# Side-chain replacements in a nanobody against the xanthomonalisin PKD domain

The target is the PKD domain of xanthomonalisin from Xanthomonas sp.

Target sequence: TNAPPVANFSVATTGLVATFTDSSTDSDGSIASHAWTFGDGSTSTATSPSHTYSAAGTYSVAETVTDNAGATSTKTSSVTVSSSGGTG

Starting nanobody, numbered sequentially along the chain: QVQLQESGGGLVQPGGSLRLSCAASGSISSLYFVGWYRQAPGKQRELVAAIFSDGKLLYADSVKGRFTISRDNAKNTVYLQMNSLKPEDTAVYYCTAFDLLLQPRYWGQGTQVTVSS

Folding the sequences together gives this model.
Amino acid sequence: TNAPPVANFSVATTGLVATFTDSSTDSDGSIASHAWTFGDGSTSTATSPSHTYSAAGTYSVAETVTDNAGATSTKTSSVTVSSSGGTG
Amino acid sequence: QVQLQESGGGLVQPGGSLRLSCAASGSISSLYFVGWYRQAPGKQRELVAAIFSDGKLLYADSVKGRFTISRDNAKNTVYLQMNSLKPEDTAVYYCTAFDLLLQPRYWGQGTQVTVSS
Repeated sequence: TNAPPVANFSVATTGLVATFTDSSTDSDGSIASHAWTFGDGSTSTATSPSHTYSAAGTYSVAETVTDNAGATSTKTSSVTVSSSGGTG
Repeated sequence: QVQLQESGGGLVQPGGSLRLSCAASGSISSLYFVGWYRQAPGKQRELVAAIFSDGKLLYADSVKGRFTISRDNAKNTVYLQMNSLKPEDTAVYYCTAFDLLLQPRYWGQGTQVTVSS
């Protein structure tokens, strides 16, 4: 019997950049794929992506993981980024 | 809303081949996950094969080496080539897709595959 995966991640921000660290688990299998929506219309399939937003704001970020049996789990978090004041 | 329609099922002798098609009525070009599940009577639905948006493939152990999944984005269609079919492969085969931006997983209505001697 396949247990579903458990999506999990942490985030750190610097200016407009959010760096995500995956901590998802699956008790009886392996995670086959990670997928991210960053709340600005963009996506990634990296395990632990780094995403640069074009504007300051609060974005709803979701990680969806898929295990080797095709079961999925999604974790959503609000991520706030701000312009750090630029040199540019 | 994306609608999925399976075709290509039928009756085949052991050792034979079938190709299933999964055609979408809407755009599938941004879909994260497209794949095939099957369900035999009295059994749980199980993954057969899937293709992820990054090209990664997933196969159930029971079909590795015999089944091949492929995708034609221009035709909004995913194919499952099934070779060396066994009676154990008898099931209703369902196409499924998951779109990260639209959220709900989509399912077709199923196509029957029967492998009988």

All structures and binding outcomes here are computed predictions, with no measurements behind them.

## L31F+F52Y+L100M

In the starting binder, our first incumbent, L31 in CDR1 has no stable partner, F52 in CDR2 rests against target A32, S33 and T66, and L100 in CDR3 meets target A35. As a result of L31F+F52Y+L100M, much predicted affinity is lost. No reliable binding pose emerges, so contacts cannot explain the loss.

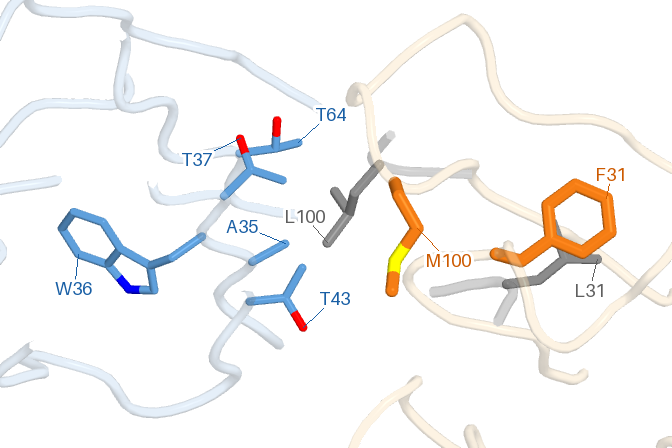
L100M and L31F with target A35, W36, T37, T43 and T64; old side chains are gray, new ones orange and target residues blue. Each close-up shows one of several predicted models, with close polar atoms joined by dashes; a bond that most other predictions lack is treated as absent in the text.

## F52Y+L100M

This mutant keeps L31, adds a hydroxyl to the ring beside target S33 and puts methionine opposite target A35. Our calculations indicate that the pair strongly disfavors complex formation. The pose is again uncertain, so the loss does not require L31F.

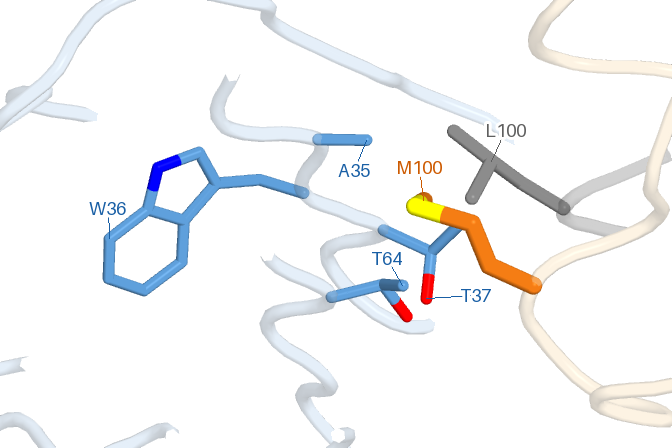
L100M with target A35, W36, T37 and T64.

## L100M+L102R

Both leucines lie in CDR3, L100 against target A35 and L102 without a regular contact. Once L100M+L102R is made, the binder is expected to grip more loosely than the incumbent. M100 reaches target A35 and T43, while R102 finds no partner. Methionine's flexibility or the added charge may be responsible.

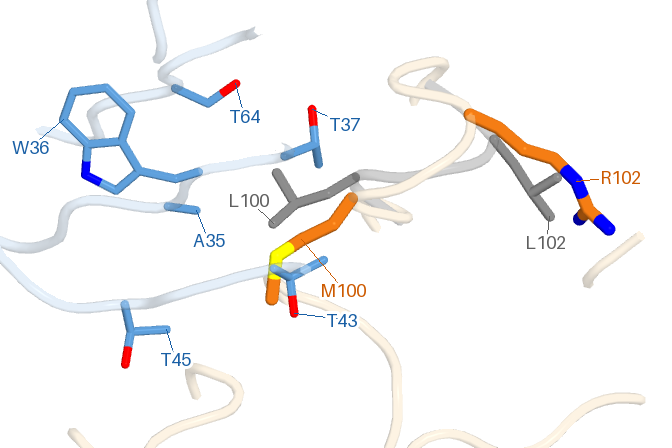
L100M and L102R with target A35, T37, T43 and T45.

## F33M+L100M+P104E

L100M now accompanies replacements of F33 in CDR1, which touches target T66, and P104 in CDR3, which has no lasting contact. Here the combination keeps predicted binding about steady, and the incumbent stays. M100 spreads over target A35, T37 and T43, but neither M33 nor E104 engages the target. Gains and losses may cancel.

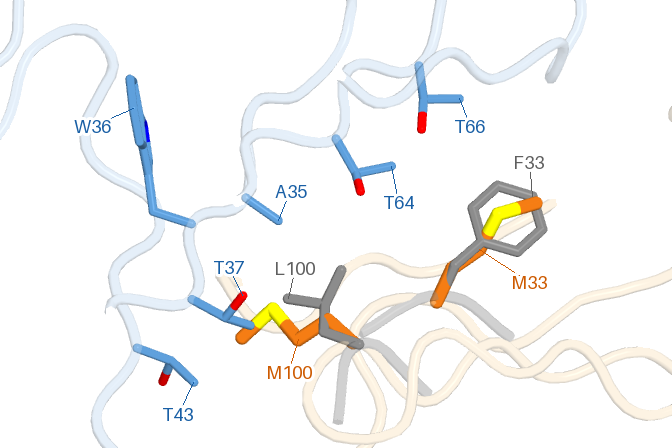
L100M and F33M with target A35, T37, T43 and T66.

## F33I+S53N+K56S

Binder F33 lies against target T66; in CDR2, S53 grazes target T45 and K56 hydrogen-bonds to the backbone of target A32. In the model, F33I+S53N+K56S seems to hurt binding severely. No dependable pose is found. Serine may be too short to preserve lysine's bond, though that replacement is not tested alone.

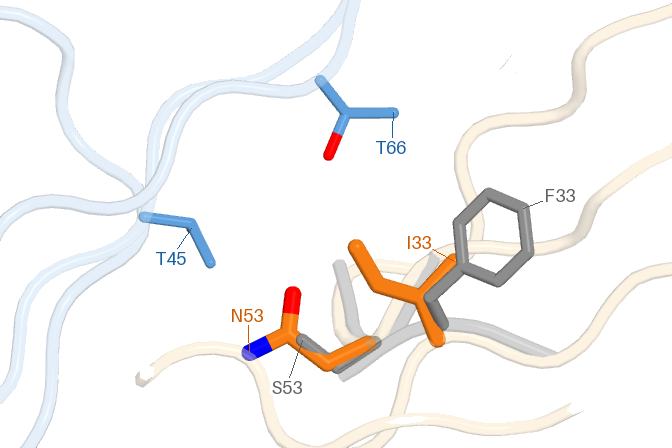
F33I and S53N, overlaid on the incumbent's pose, with target T45 and T66.

## S53D+L58I+R105N

Besides S53, near target T45, this mutant alters L58 in CDR2, which contacts target A32 and N68, and R105 in CDR3, which hydrogen-bonds to the backbone of target G70. The replacements render the modelled binder far less sticky. It cannot be placed with confidence; asparagine's shorter reach is one possible cause.

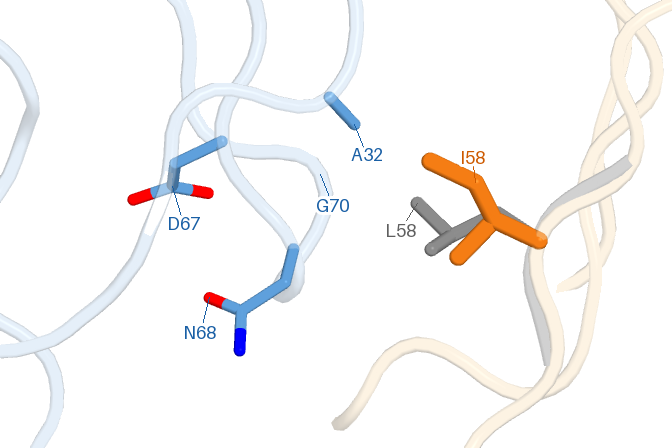
L58I, overlaid on the incumbent's pose, with target A32, D67, N68 and G70.

## F52Q+L100R+L101H

Polar side chains replace F52, on target A32, S33 and T66, L100, on target A35, and L101, which skims target T37, G41 and T43. As a result, predicted affinity falls sharply. No clear pose remains, plausibly because nonpolar packing against alanine and threonine methyl groups is lost.

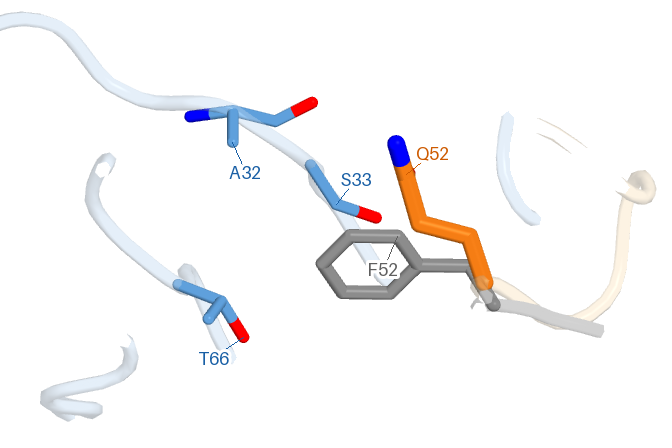
F52Q, overlaid on the incumbent's pose, with target A32, S33 and T66.

## F33M+P104E

This mutant replaces F33, on target T66, and the unengaged P104, while retaining L100. Our calculations indicate that the pair favors complex formation, and it becomes the incumbent.

Neither new residue holds a target contact. Instead, framework L47 now meets target G70, and Q103 in CDR3 hydrogen-bonds to target T64 and T74. Removing proline may free the loop to position Q103, although F33M could also contribute. Since the same pair is neutral when L100M is included, that methionine appears costly in this setting.

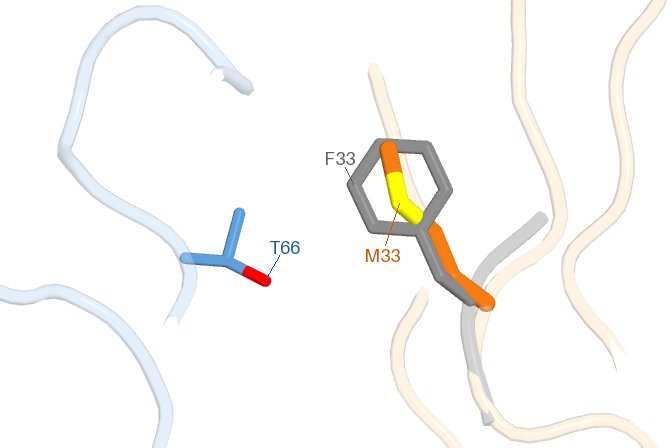
F33M with target T66.

## F52W+K56I

In the new incumbent, F52 touches target S33 and T66, and K56 still bonds to the backbone of target A32. Once F52W+K56I is made, the predicted grip is far looser. The pose is unresolved. Tryptophan may crowd the site, and isoleucine's side chain cannot donate a hydrogen bond.

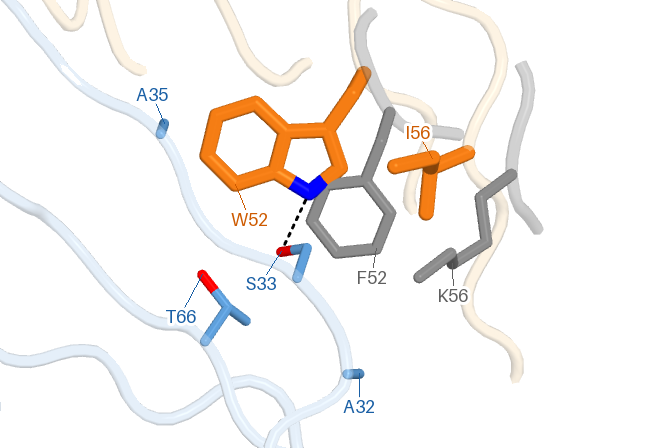
F52W and K56I with target A32, S33, A35 and T66.

## L31F+F52Y+L100M on the F33M+P104E background

The first combination returns, with L31 still unengaged, F52 on target S33 and T66, and L100 now across target A35, T37 and T43. Here it raises predicted binding, and all three replacements pass into the incumbent.

The pose shifts. M100 covers target A35 and T43, while F31 and Y52 have no persistent contacts. Binder Y32 leaves target S33 and A35 for target T45. In the framework, Y37 gains packing against target A69, and R45 hydrogen-bonds to that alanine's backbone. The benefit may come from this reseating, which F33M+P104E apparently permits. The same replacements can thus have opposite effects in different backgrounds.

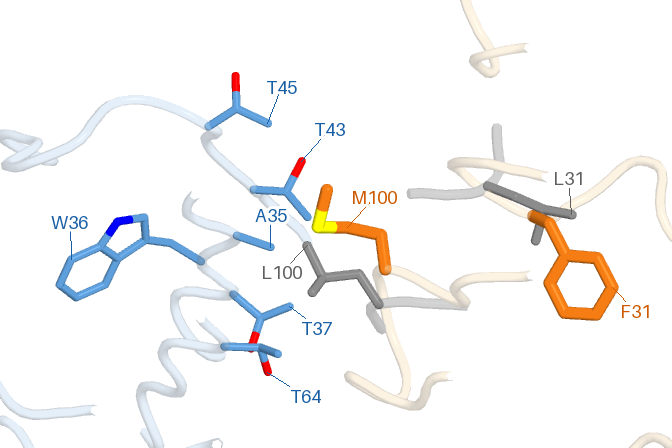
L100M and L31F with target A35, T37, T43 and T45.

## M100Q+Q103Y+R105L

In the incumbent's CDR3, M100 covers target A35 and T43. Q103 lies against target T37 and A62 and hydrogen-bonds to both backbone and side chain of target T64. R105 bonds to the backbone of target G70 and leans on target T72. Replacing all three renders the binder much less sticky in the calculation.

The binder adopts a different pose: Q100 disengages, Y103 meets target A35 and T45, and L105 meets target G41 and T43. The original hydrogen bonds probably help hold the loop in register.

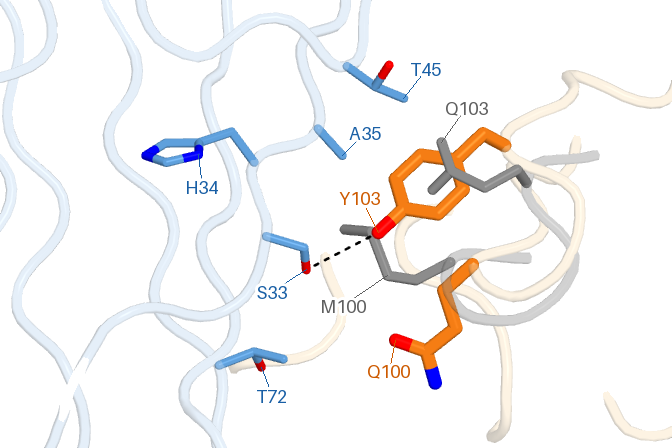
Q103Y and M100Q with target S33, H34, A35, T45 and T72, the incumbent overlaid on the mutant's pose.

## Y32F+F98L+Q103G

Binder Y32 in CDR1 touches target T45, F98 in CDR3 covers target A35 and T64, and Q103 bonds to target T64. Trimming these side chains seems to hurt computed binding badly. No trustworthy pose results. Glycine has no side-chain amide and leucine offers less surface than phenylalanine, so the hold around target T64 may suffer twice.

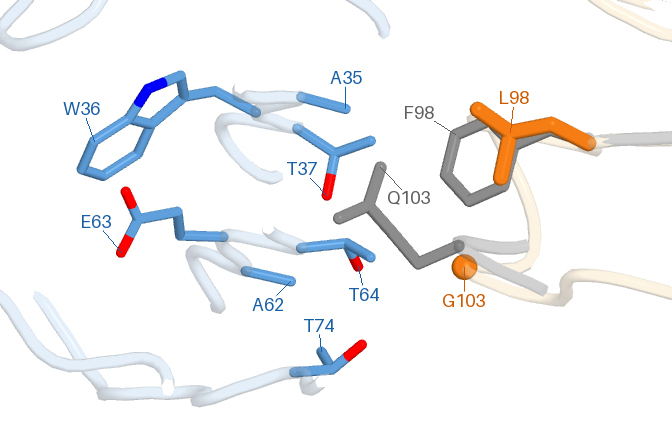
Q103G and F98L, overlaid on the incumbent's pose, with target A35, T37, A62 and T64.

## L101M+Q103R+R105D

Binder L101 only brushes target T37, G41 and T43, whereas Q103 and R105 bond to target T64 and G70, respectively. With L101M+Q103R+R105D, a great deal of predicted affinity is lost. The complex is poorly defined. Aspartate cannot donate a hydrogen bond to a backbone carbonyl as arginine does, which may contribute.

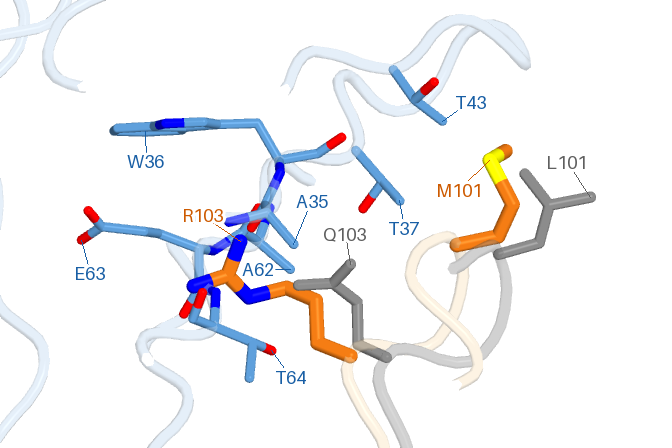
Q103R and L101M, overlaid on the incumbent's pose, with target T37, T43, A62 and T64.

## Q103R+R105G

This mutant changes only the binder's hydrogen-bonding partners for target T64 and G70. Our calculations indicate that it heavily disfavors complex formation. No convincing pose appears, suggesting that arginine at 103 cannot compensate for losing both original side chains.

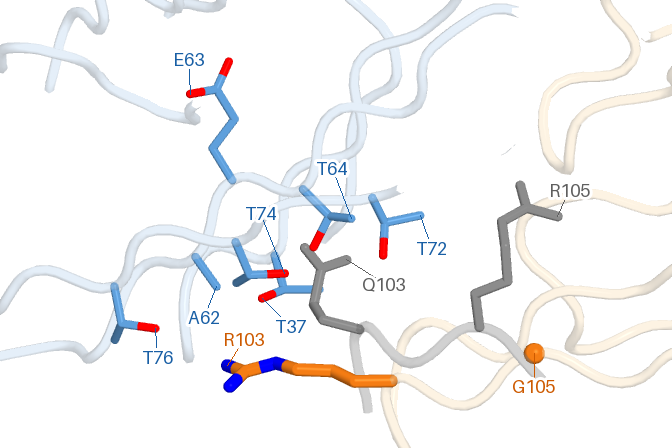
Q103R and R105G with target T37, A62, T64 and T72.

## F98L+R105K

These conservative replacements keep a hydrophobic group at the position facing target A35 and T64, and a positive charge at the one facing target G70 and T72. Once they are made, the binder is expected to grip far more loosely than the incumbent. Its placement is uncertain. The flat ring, the guanidinium group or both may matter beyond hydrophobicity and charge.

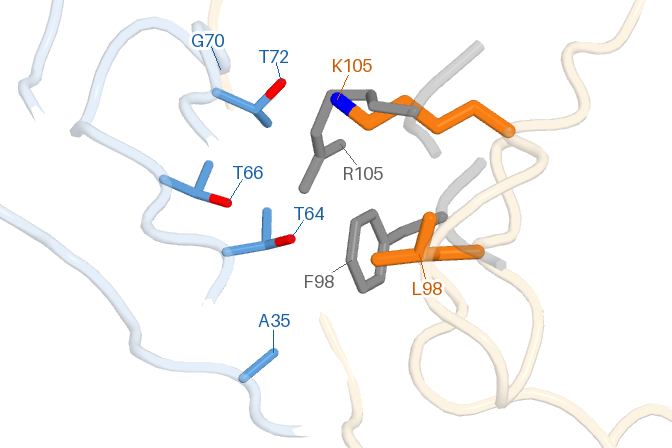
R105K and F98L with target A35, T64, T66, G70 and T72.

## Y32D+V34M

In CDR1, Y32 rests on target T45, while V34 has no consistent target contact. Here Y32D+V34M greatly lowers predicted binding. D32 scarcely reaches target T45. Binder R105 abandons target G70 and T72 for a hydrogen bond to target T66, and binder L47 gains a backbone-to-backbone bond with target N68. These new bonds apparently cannot make up for the lost ring packing and displaced arginine.

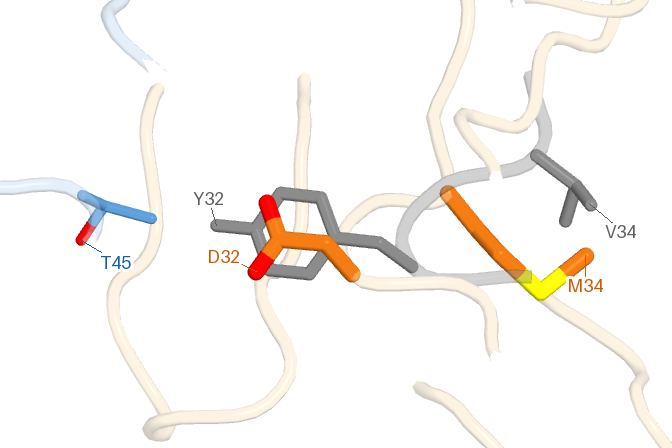
Y32D and V34M with target T45.

## Y32Q+Q103S

This mutant removes the ring on target T45 and shortens the side chain touching target T37, A62 and T64. The pair renders the modelled binder far less sticky. It has no well-defined pose; serine may be too short to bridge the site, and glutamine may pack less well than tyrosine.

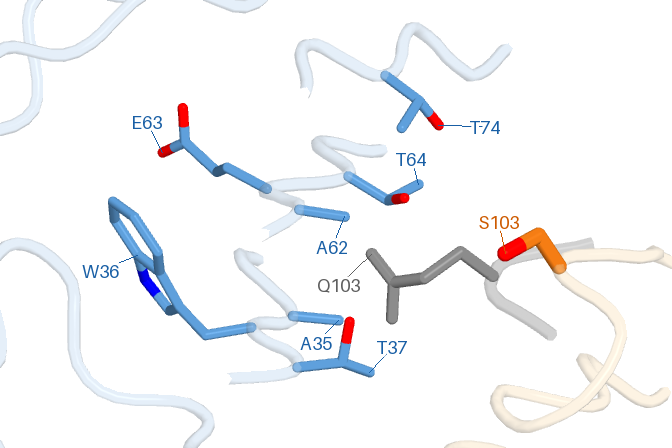
Q103S with target T37, A62, T64 and T74.

## The final design: L31F+F33M+F52Y+L100M+P104E

The last incumbent is the best design overall, with a confidently modelled interface and far better predicted binding than the start.

Final sequence: QVQLQESGGGLVQPGGSLRLSCAASGSISSFYMVGWYRQAPGKQRELVAAIYSDGKLLYADSVKGRFTISRDNAKNTVYLQMNSLKPEDTAVYYCTAFDMLLQERYWGQGTQVTVSS

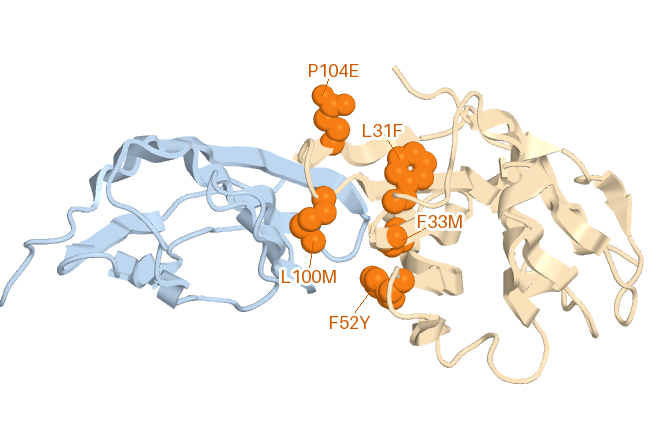
The whole final complex, with the target pale blue, the binder pale orange and side chains that differ from the start as orange spheres.

## What this target wants from a binder

The predictions favor a binder that combines nonpolar packing with well-placed hydrogen bonds on strands rich in alanine and threonine. CDR3 carries much of the interface: an aromatic ring at 98 over target A35 and T64, a hydrophobic chain at 100 on target A35 and T43, glutamine at 103 bonding to target T64, and arginine at 105 reaching the backbone of target G70. In CDR1, Y32 adds a ring against target T45. The framework completes the site, with Y37, R45 and W107 around target A69 and G70, and Q44 at target T1 and N2.

The predictions also favor F33M+P104E, apparently through indirect effects, and favor L31F+F52Y+L100M only once that pair is present. They disfavor combinations that remove the rings at binder positions 32 or 98, put a polar residue at 100, or replace Q103 or R105, even with lysine at 105. Because every mutant carries several replacements, these preferences at single positions remain inferences.